# Mutating a minibinder against a Chitinilyticum DUF2520 domain-containing protein

Target sequence: MARPALLVICQPDIGALLTRRWENRPPDAQWQLCSPEQLPGQQADALLLVQQPLAMALAMAATCQLPCADVALLPNPAAAEYGFMLAAGGQPAALDLFAPLLDTLAPLPQGWLHSGPIASASFCGELVLRLGSNGLAPLLAGLSQQFQAQPLGSPTDQQQLLLALQQFMGTQLDSLRSLRMLAEHYLQQTGDGMQPFVPHHHQTRQFGLYAESASQSPAAQLARLLLAILPAGQ

Starting binder sequence: NIELLRGLFTLIALLAHIAAYNKASKNPKLIKEAFRTVSRKTKPISRVVANPKSEEELEKAIIELIKILLEII

Here is the predicted structure of the unmutated complex.
């Protein structure tokens, strides 16, 4: 009953952040870091792709014969002390293999989002990056101003809520065009949303998200929202 | 359109957790409590989102989540 050998694939700067987190919080797992360039020639029982572009996560999903998952995190040097905000994509059984790693990276055990299938976390990470790459604070301030300007108790229909979101998103004009393309590409390449989503068992405890009642993953819900509120290609 | 409103709920819930994380990162020992607080406040709302009686009930749930987000920021 040897423990599976887990290979954690990330760029060296991300690997340094993970190592700092794990120095005092060693995961109860057999794991090794490697860069994407070192991956050929490595032997492992399962692969975890950390903080890589969506294109790389999609390529792994298409070709990987091992249990695999992808992770997106907010890279913050101080997160070695207090944990990373993170999401993970993959089948529940694959995520069970990586749970000892994910639990120690998160601020709390099980404090990570199961976003959908492989590549779903990389999609969510790209979305967050494109929505507020130079400051989540300006994004959140813009949301606050937009919704404070409209009486929240007055809008009673879906159209008013979606129009408010569209207006806020319009302040990100160049990002919006690329976000729609990203959402289309993600759904097309993964087929996410075509089958019922089976959330990892921790999900409702930490995020209050509704995978247990919905047929769609968080990533699919976000992608489909973007397709609905952003204009079709011109 | 219930599925689009669920997507909106998911976006706002994600933003609320990110906002709580960013605010708490200035005092790292509070990060665990910030995540717990957001989770505790969103769970009753998420049960409505999981099985809404109407689109109006779901819209009200999203408005409640937006209020939680605004309190964080």
């Amino acid at each position: 009953m040897a423990r599976p050998a887990l290979l954690v694939i990330c760029q060296p700067d991300i690997g340094a952040l993970l190592t700092r987190r794990w120095e005092n919080r060693p995961p109860d797992a057999q794991w090794q870091l490697c860069s994407p360039e070192q991956l050929p020639g490595q032997q492992a029982d399962a692969l975890l792709l950390v903080q890589q572009p969506l294109a790389m996560a999609l390529a792994m999903a298409a070709t990987c014969q091992l249990p695999c998952a992808d992770v997106a995190l907010l890279p913050n040097p101080a997160a070695a002390e207090y944990g990373f905000m993170l999401a993970a994509g993959g089948q529940p059984a694959a995520l069970d293999l990586f749970a000892p790693l994910l639990d120690t990276l998160a601020p709390l055990p099980q404090g990570w989002l199961h976003s959908g299938p492989i590549a779903s976390a990389s999609f969510c990470g790209e979305l967050v990056l494109r929505l507020g790459s130079n400051g989540l604070a300006p994004l959140l301030a813009g949301l606050s101003q937009q919704f404070q300007a409209q009486p929240l108790g007055s809008p009673t229909d879906q159209q008013q809520l979606l129009l408010a979101l569209q207006q806020f998103m319009g302040t990100q004009l160049d990002s919006l065009r690329s976000l729609r393309m990203l959402a289309e590409h993600y759904l097309q390449q993964t087929g996410d949303g075509m089958q019922p989503f089976v959330p990892h068992h921790h999900q409702t405890r930490q995020f209050g998200l509704y995978a247990e009642s919905a047929s769609q993953s968080p990533a699919a819900q976000l992608a489909r929202l973007l397709l609905a509120i952003l204009p079709a290609g011109q | 359109n219930i599925e689009l409103l669920r997507g909106l709920f998911t976006l706002i819930a994600l933003l609320a957790h990110i906002a709580a994380y960013n605010k708490a990162s200035k005092n790292p020992k509070l990060i665990k409590e910030a995540f717990r607080t957001v989770s505790r406040k969103t769970k009753p709302i998420s049960r409505v989102v999981a099985n809404p009686k109407s689109e109006e009930e779901l819209e009200k749930a999203i408005i409640e989540l937006i209020k939680i987000l605004l309190e964080i920021i």

All structures and binding effects here are model predictions, not experimental findings.

## R6K+Y21N

The R6K+Y21N mutant was predicted to fall far short of the starting binder. Position 6 only grazed target Q221 either way. Binder Y21, in helix 1, had lain against target L74, F84 and M85 and hydrogen-bonded to the G83 backbone. The shorter asparagine lost F84 and that bond, making it the likelier cause.

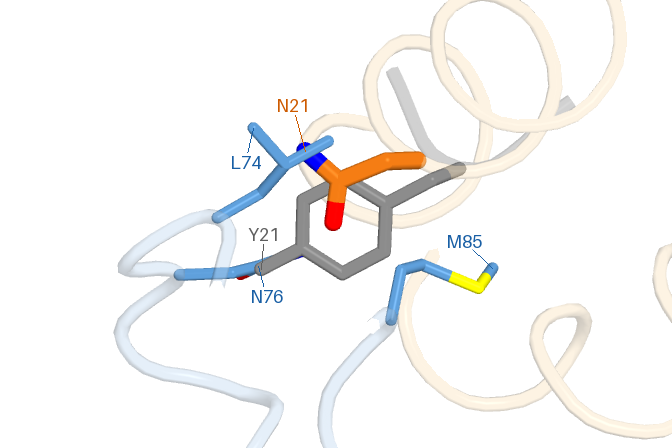
Y21N near target L74, N76 and M85, with the old binder overlaid on the new pose (old side chain gray, new orange, target residues blue). These views use one predicted model apiece and draw its polar contacts as dashes; a bond that most other predictions lack is treated as absent in the text.

## L11Y+A19I

Swapped into helix 1 of the starting binder, L11Y+A19I severely impaired predicted binding. Y11 kept the leucine's contacts with target L222 and L225 and added L131, while I19 lost the alanine's faint touch on target L140. A bulky, hydroxyl-bearing ring may suit this leucine-lined patch poorly, though neither mutation was tested alone.

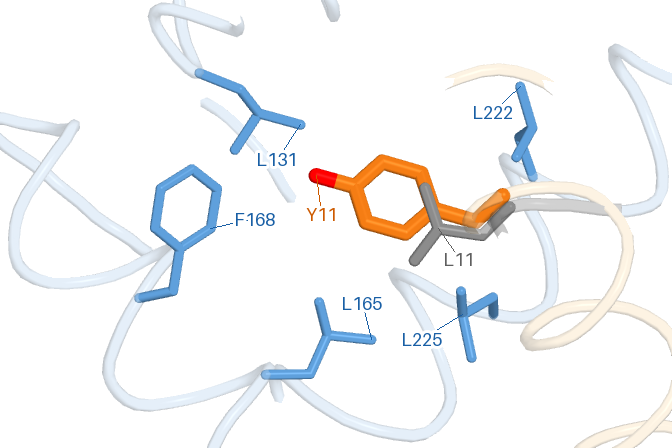
L11Y among target L131, L222 and L225.

## I66L+L70Y

When I66L+L70Y was introduced into helix 3, modelled binding weakened. L66 retained target F147 and added L143, and Y70 met target S144 as leucine had. These contacts do not explain the decline.

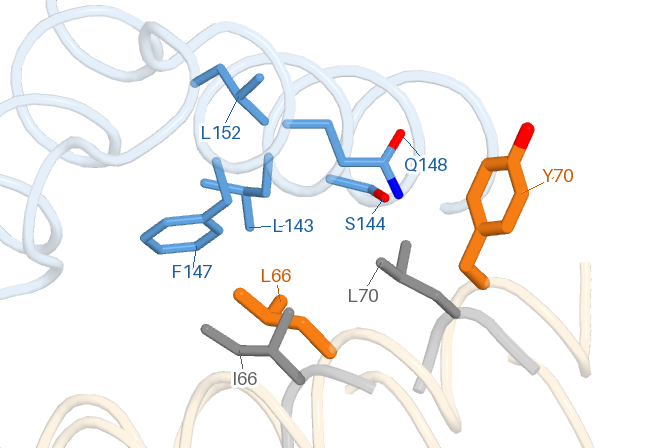
I66L+L70Y beside target L143, S144 and F147.

## L4M+S46F

For L4M+S46F, the predicted binding outlook was negative. M4 preserved the contact with target A228. In helix 2, F46 spread over target G208, L209 and Y210 but could not make the serine's hydrogen bond to the G208 backbone. This loop may need a polar partner more than extra bulk.

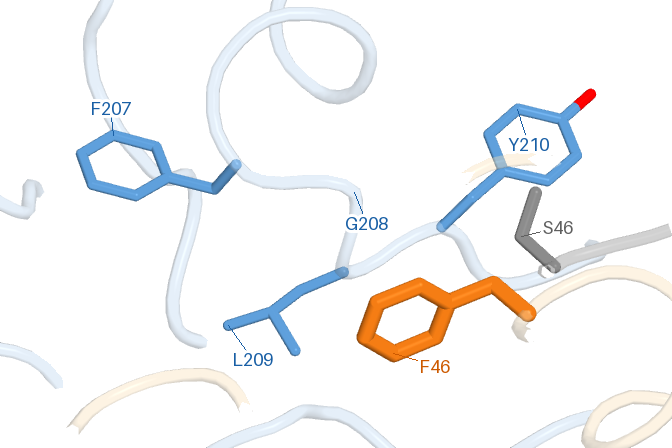
S46F against target G208, L209 and Y210.

## L5I+T10S

L5I+T10S in helix 1 strongly disfavored predicted binding, and the mutant could not be placed reliably on the target. Binder L5 had touched target Q158, while T10 had nestled against target P218 and L222 and hydrogen-bonded to Q221. Losing the threonine's methyl group might loosen that fit, but the uncertain structure cannot confirm this.

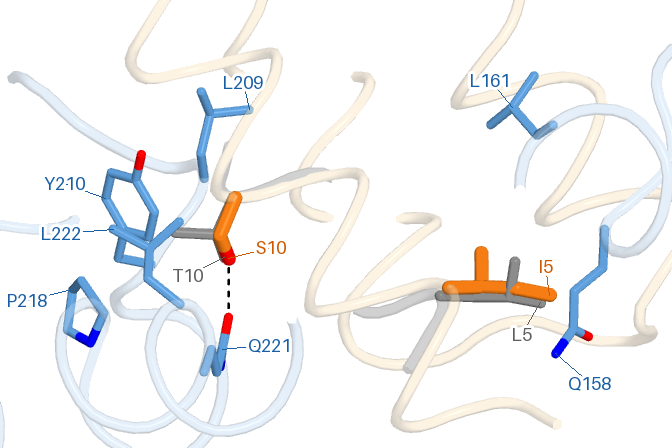
L5I+T10S with target Q158, P218, Q221 and L222.

## T42V

The T42V mutant outperformed the starting binder in the predictions and became the current lead. In helix 2, threonine had only brushed target F207, G208 and Y210, whereas valine settled against G208. Replacing a hydroxyl with a methyl preserves shape and plausibly lowers the cost of burial. Binder F35 also shifted from target M85 toward L108 and G111.

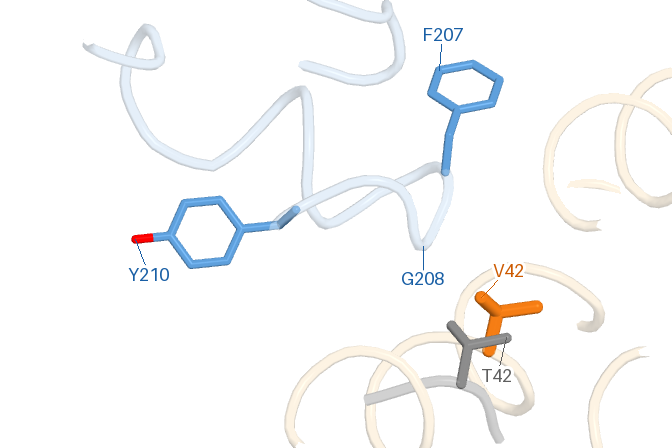
T42V beside target F207, G208 and Y210.

## G7Q

Swapped into the current lead, G7Q did not appreciably alter predicted binding and was not kept. Glutamine reached from helix 1 to target Q221, R224 and L225, where glycine had made only slight contact. Immobilizing a flexible side chain may have offset the gain.

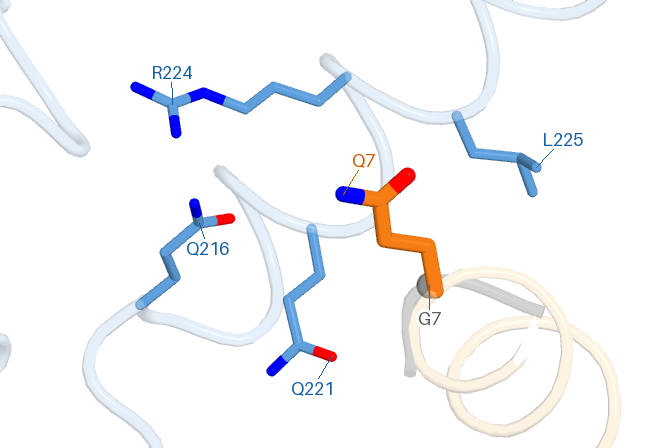
G7Q near target Q221, R224 and L225.

## H17F+K29E

When H17F+K29E was introduced into the current lead, modelled binding weakened. F17, in helix 1, still met target M85 and F207, and E29, in helix 2, still met target Y82. One mutation removed polar ring nitrogens and the other reversed a charge, but the contacts singled out neither.

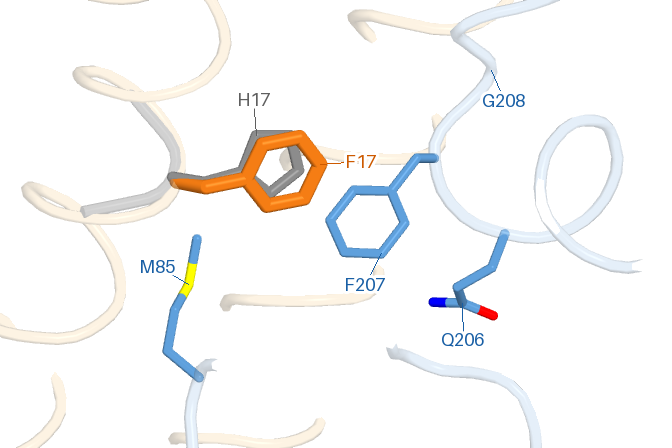
H17F near target M85, Q206 and F207.

## R36I+L69F

The predicted outlook for R36I+L69F was positive, and this mutant, which retained T42V, became the current lead. I36 in helix 2 kept the arginine's contact with target L108, now with a wholly nonpolar side chain. F69 in helix 3 covered target A137 as well as the leucine's partner, L140. Either or both may have improved hydrophobic packing.

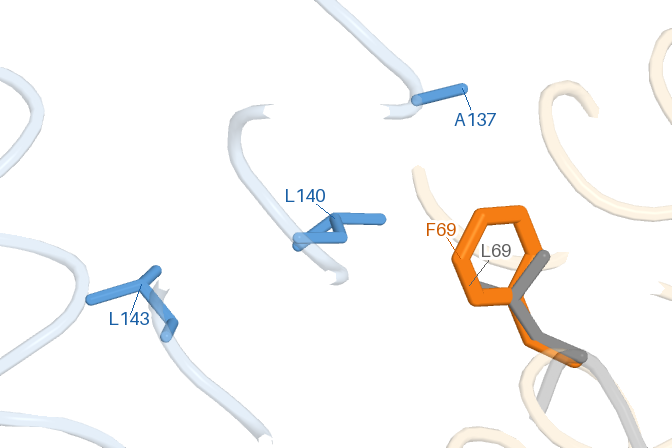
L69F against target A137, L140 and L143.

## F35Y

F35Y in helix 2 had a neutral influence on predicted binding, so phenylalanine stayed. Tyrosine kept target Q206 and F207 while trading L108 and G111 for M85 and P107. Binder H17 lost its hydrogen bond to the target F207 backbone. The site apparently accepted either aromatic ring.

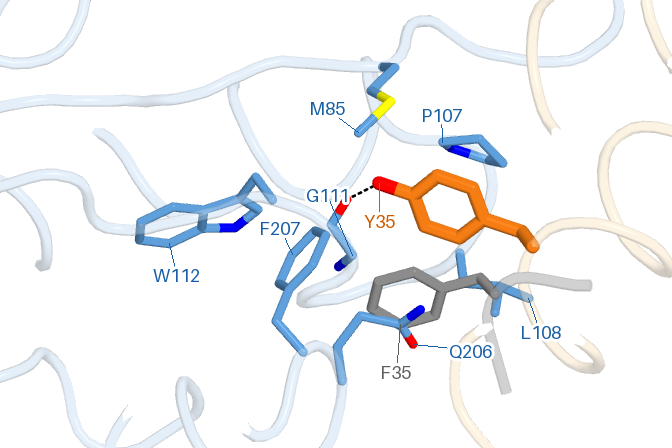
F35Y among target M85, P107, L108, Q206 and F207.

## L14G

The L14G mutant was predicted to underperform the current lead by a wide margin. L14 had only lightly touched target M85, L113 and L222, and glycine merely grazed M85. Such faint contacts hardly explain the loss, but glycine could destabilize helix 1 and leave a cavity.

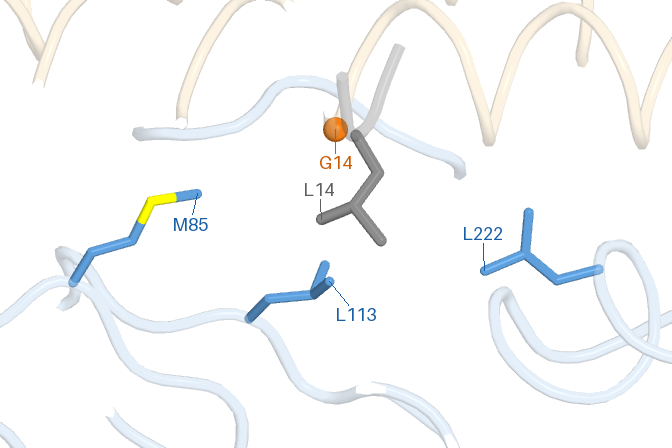
L14G near target M85, L113 and L222.

## Y21V+F35L

Swapped into the current lead, Y21V+F35L greatly impaired modelled binding. V21 retained only target L74, losing N76, F84, M85 and the hydrogen bond to G83. L35 touched target P107 in place of L108, G111, Q206 and F207. Both aliphatic side chains probably lacked the reach of the rings, although their effects could not be separated.

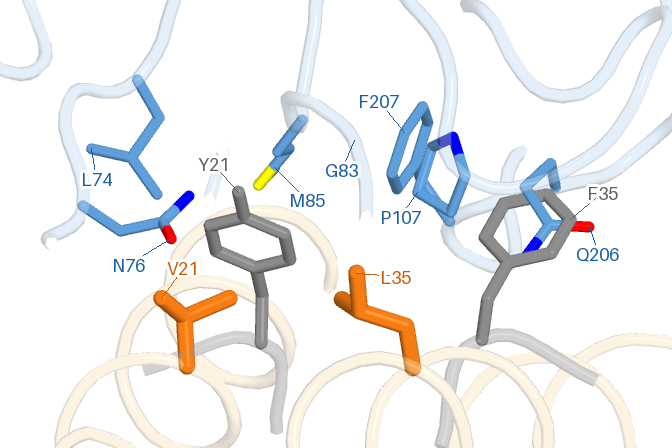
Y21V+F35L with target L74, M85, P107 and F207.

## P28W

When P28W was introduced, predicted binding weakened sharply. Proline, early in helix 2, had rested against target A78 and Y82. Tryptophan kept both and reached target N76, but binder S25 lost its hydrogen bond to that residue. The large ring may have crowded the site, or the helix may have needed proline's rigidity.

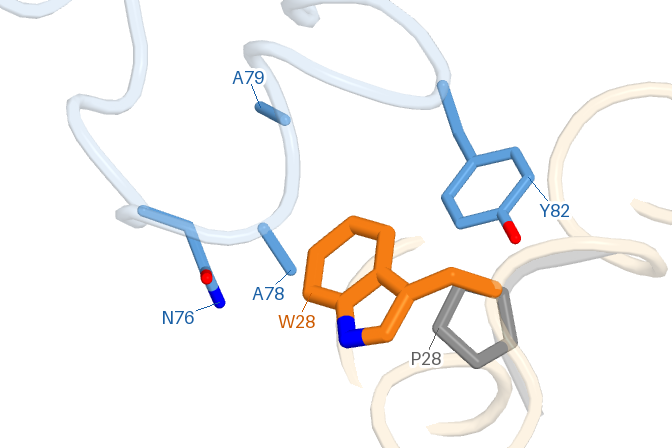
P28W beside target N76, A78 and Y82.

## L5I+A50G

For L5I+A50G, the computed binding outlook was strongly negative. I5 met target Q158, whereas leucine had skimmed L162. G50 largely gave up the alanine's contact with target Y210. Both mutations lower helix propensity, a possible explanation. L5I had now appeared in two poorly performing mutants, but never alone.

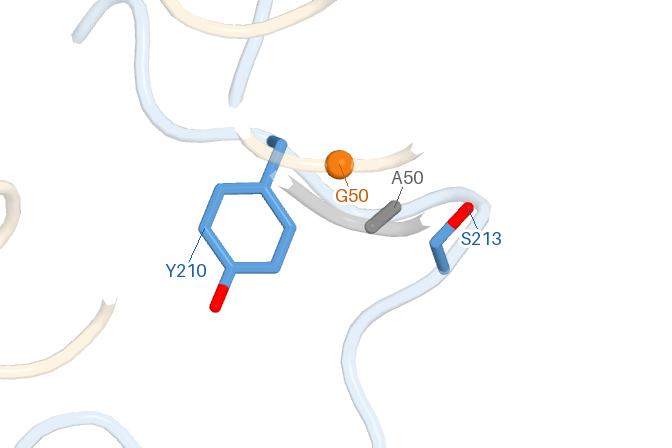
A50G near target Y210 and S213.

## I18L+P28E

I18L+P28E heavily disfavored predicted binding. L18, in helix 1, touched target L74 and M85 as isoleucine had. E28 formed a salt bridge with target R25 but lost A78, and binder K29 slipped off target Y82. As with P28W, removing proline may have been costly, though the altered branching at position 18 could also have mattered.

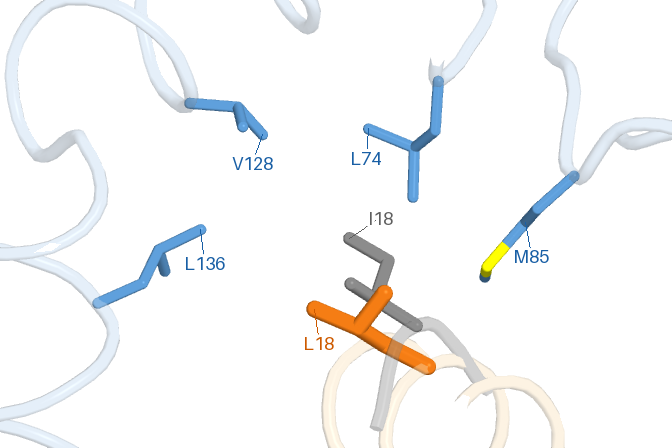
I18L among target L74, M85, V128 and L136.

## F35G

The F35G mutant was predicted to fall far below the current lead. Contacts with target L108, G111, Q206 and F207 shrank to a trace of Q206. With tyrosine tolerated here, this suggested a need for the ring's bulk, although glycine may also have loosened helix 2.

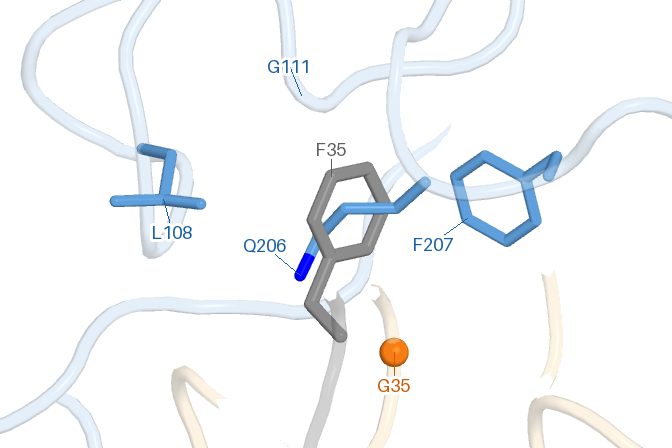
F35G near target L108, G111, Q206 and F207.

## H17E

Swapped into the current lead, H17E severely impaired predicted binding. Glutamate stayed against target M85 and F207 but lost the hydrogen bond to the F207 backbone. That bond had also vanished in the neutral F35Y mutant, so placing a negative charge among nonpolar side chains was the more plausible problem.

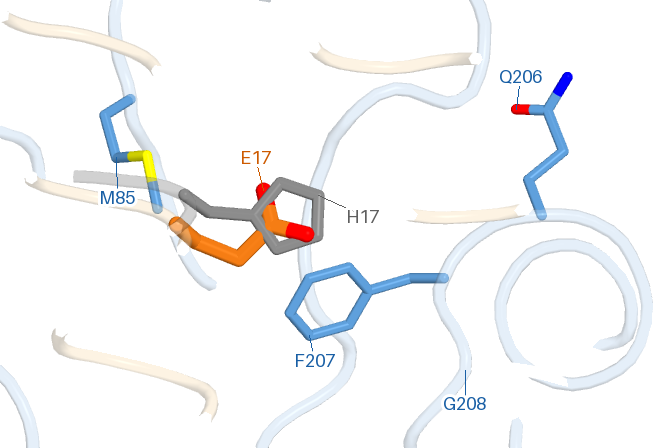
H17E beside target M85, Q206 and F207.

## I18T

When I18T was introduced, modelled binding improved, and the mutant became the current lead. Threonine kept target M85 and exchanged L74 for V128, while binder F35 gained target P107. Threonine retains isoleucine's β-branch in a smaller side chain, which may have let the binder seat differently, but the contacts gave no clear explanation.

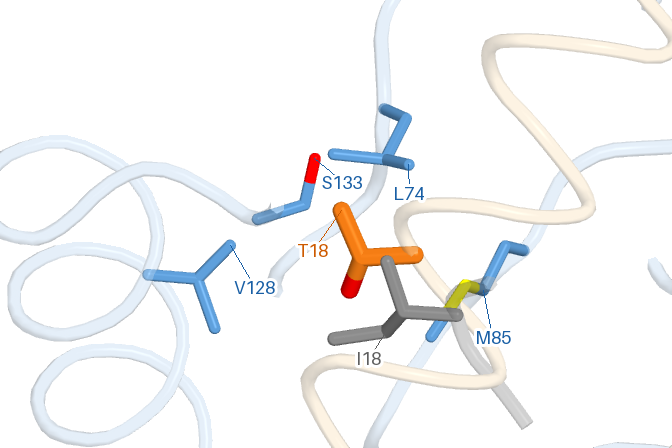
I18T among target L74, M85 and V128.

## The final design

The best design overall carried I18T+R36I+T42V+L69F. It was predicted to bind far better than the starting binder, with a confidently modelled interface.

Final binder sequence: NIELLRGLFTLIALLAHTAAYNKASKNPKLIKEAFITVSRKVKPISRVVANPKSEEELEKAIIELIKIFLEII

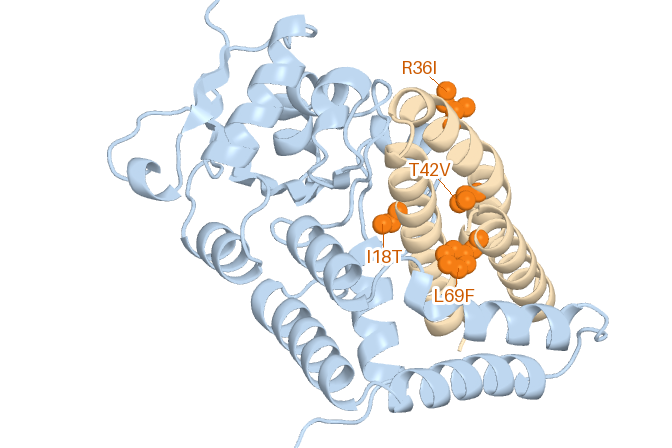
The final complex, with the target pale blue, the binder pale orange and side chains that differ from the start as orange spheres.

## What the target wants from a binder

The predictions favored aromatic anchors at binder positions 21 and 35: tyrosine against target L74, F84, M85 and the G83 backbone, and phenylalanine or tyrosine against target Q206 and F207. They also favored histidine at 17, leucine at 14, the small β-branched threonine at 18 and proline at 28, beside target Y82.

Nonpolar side chains suited the edges: valine at 42 against target G208 and, tested only together, isoleucine at 36 and phenylalanine at 69, against target L108 and L140 respectively. Paired mutations gave weaker support for keeping binder L5, T10, L11 and A50, along with S46 for hydrogen bonding to the target backbone.

The predictions argued against glycine at helical interface positions, smaller residues at the aromatic anchors, a negative charge at 17 and tryptophan at 28. Extra contacts alone, as with G7Q and P28W, did not ensure better predicted binding.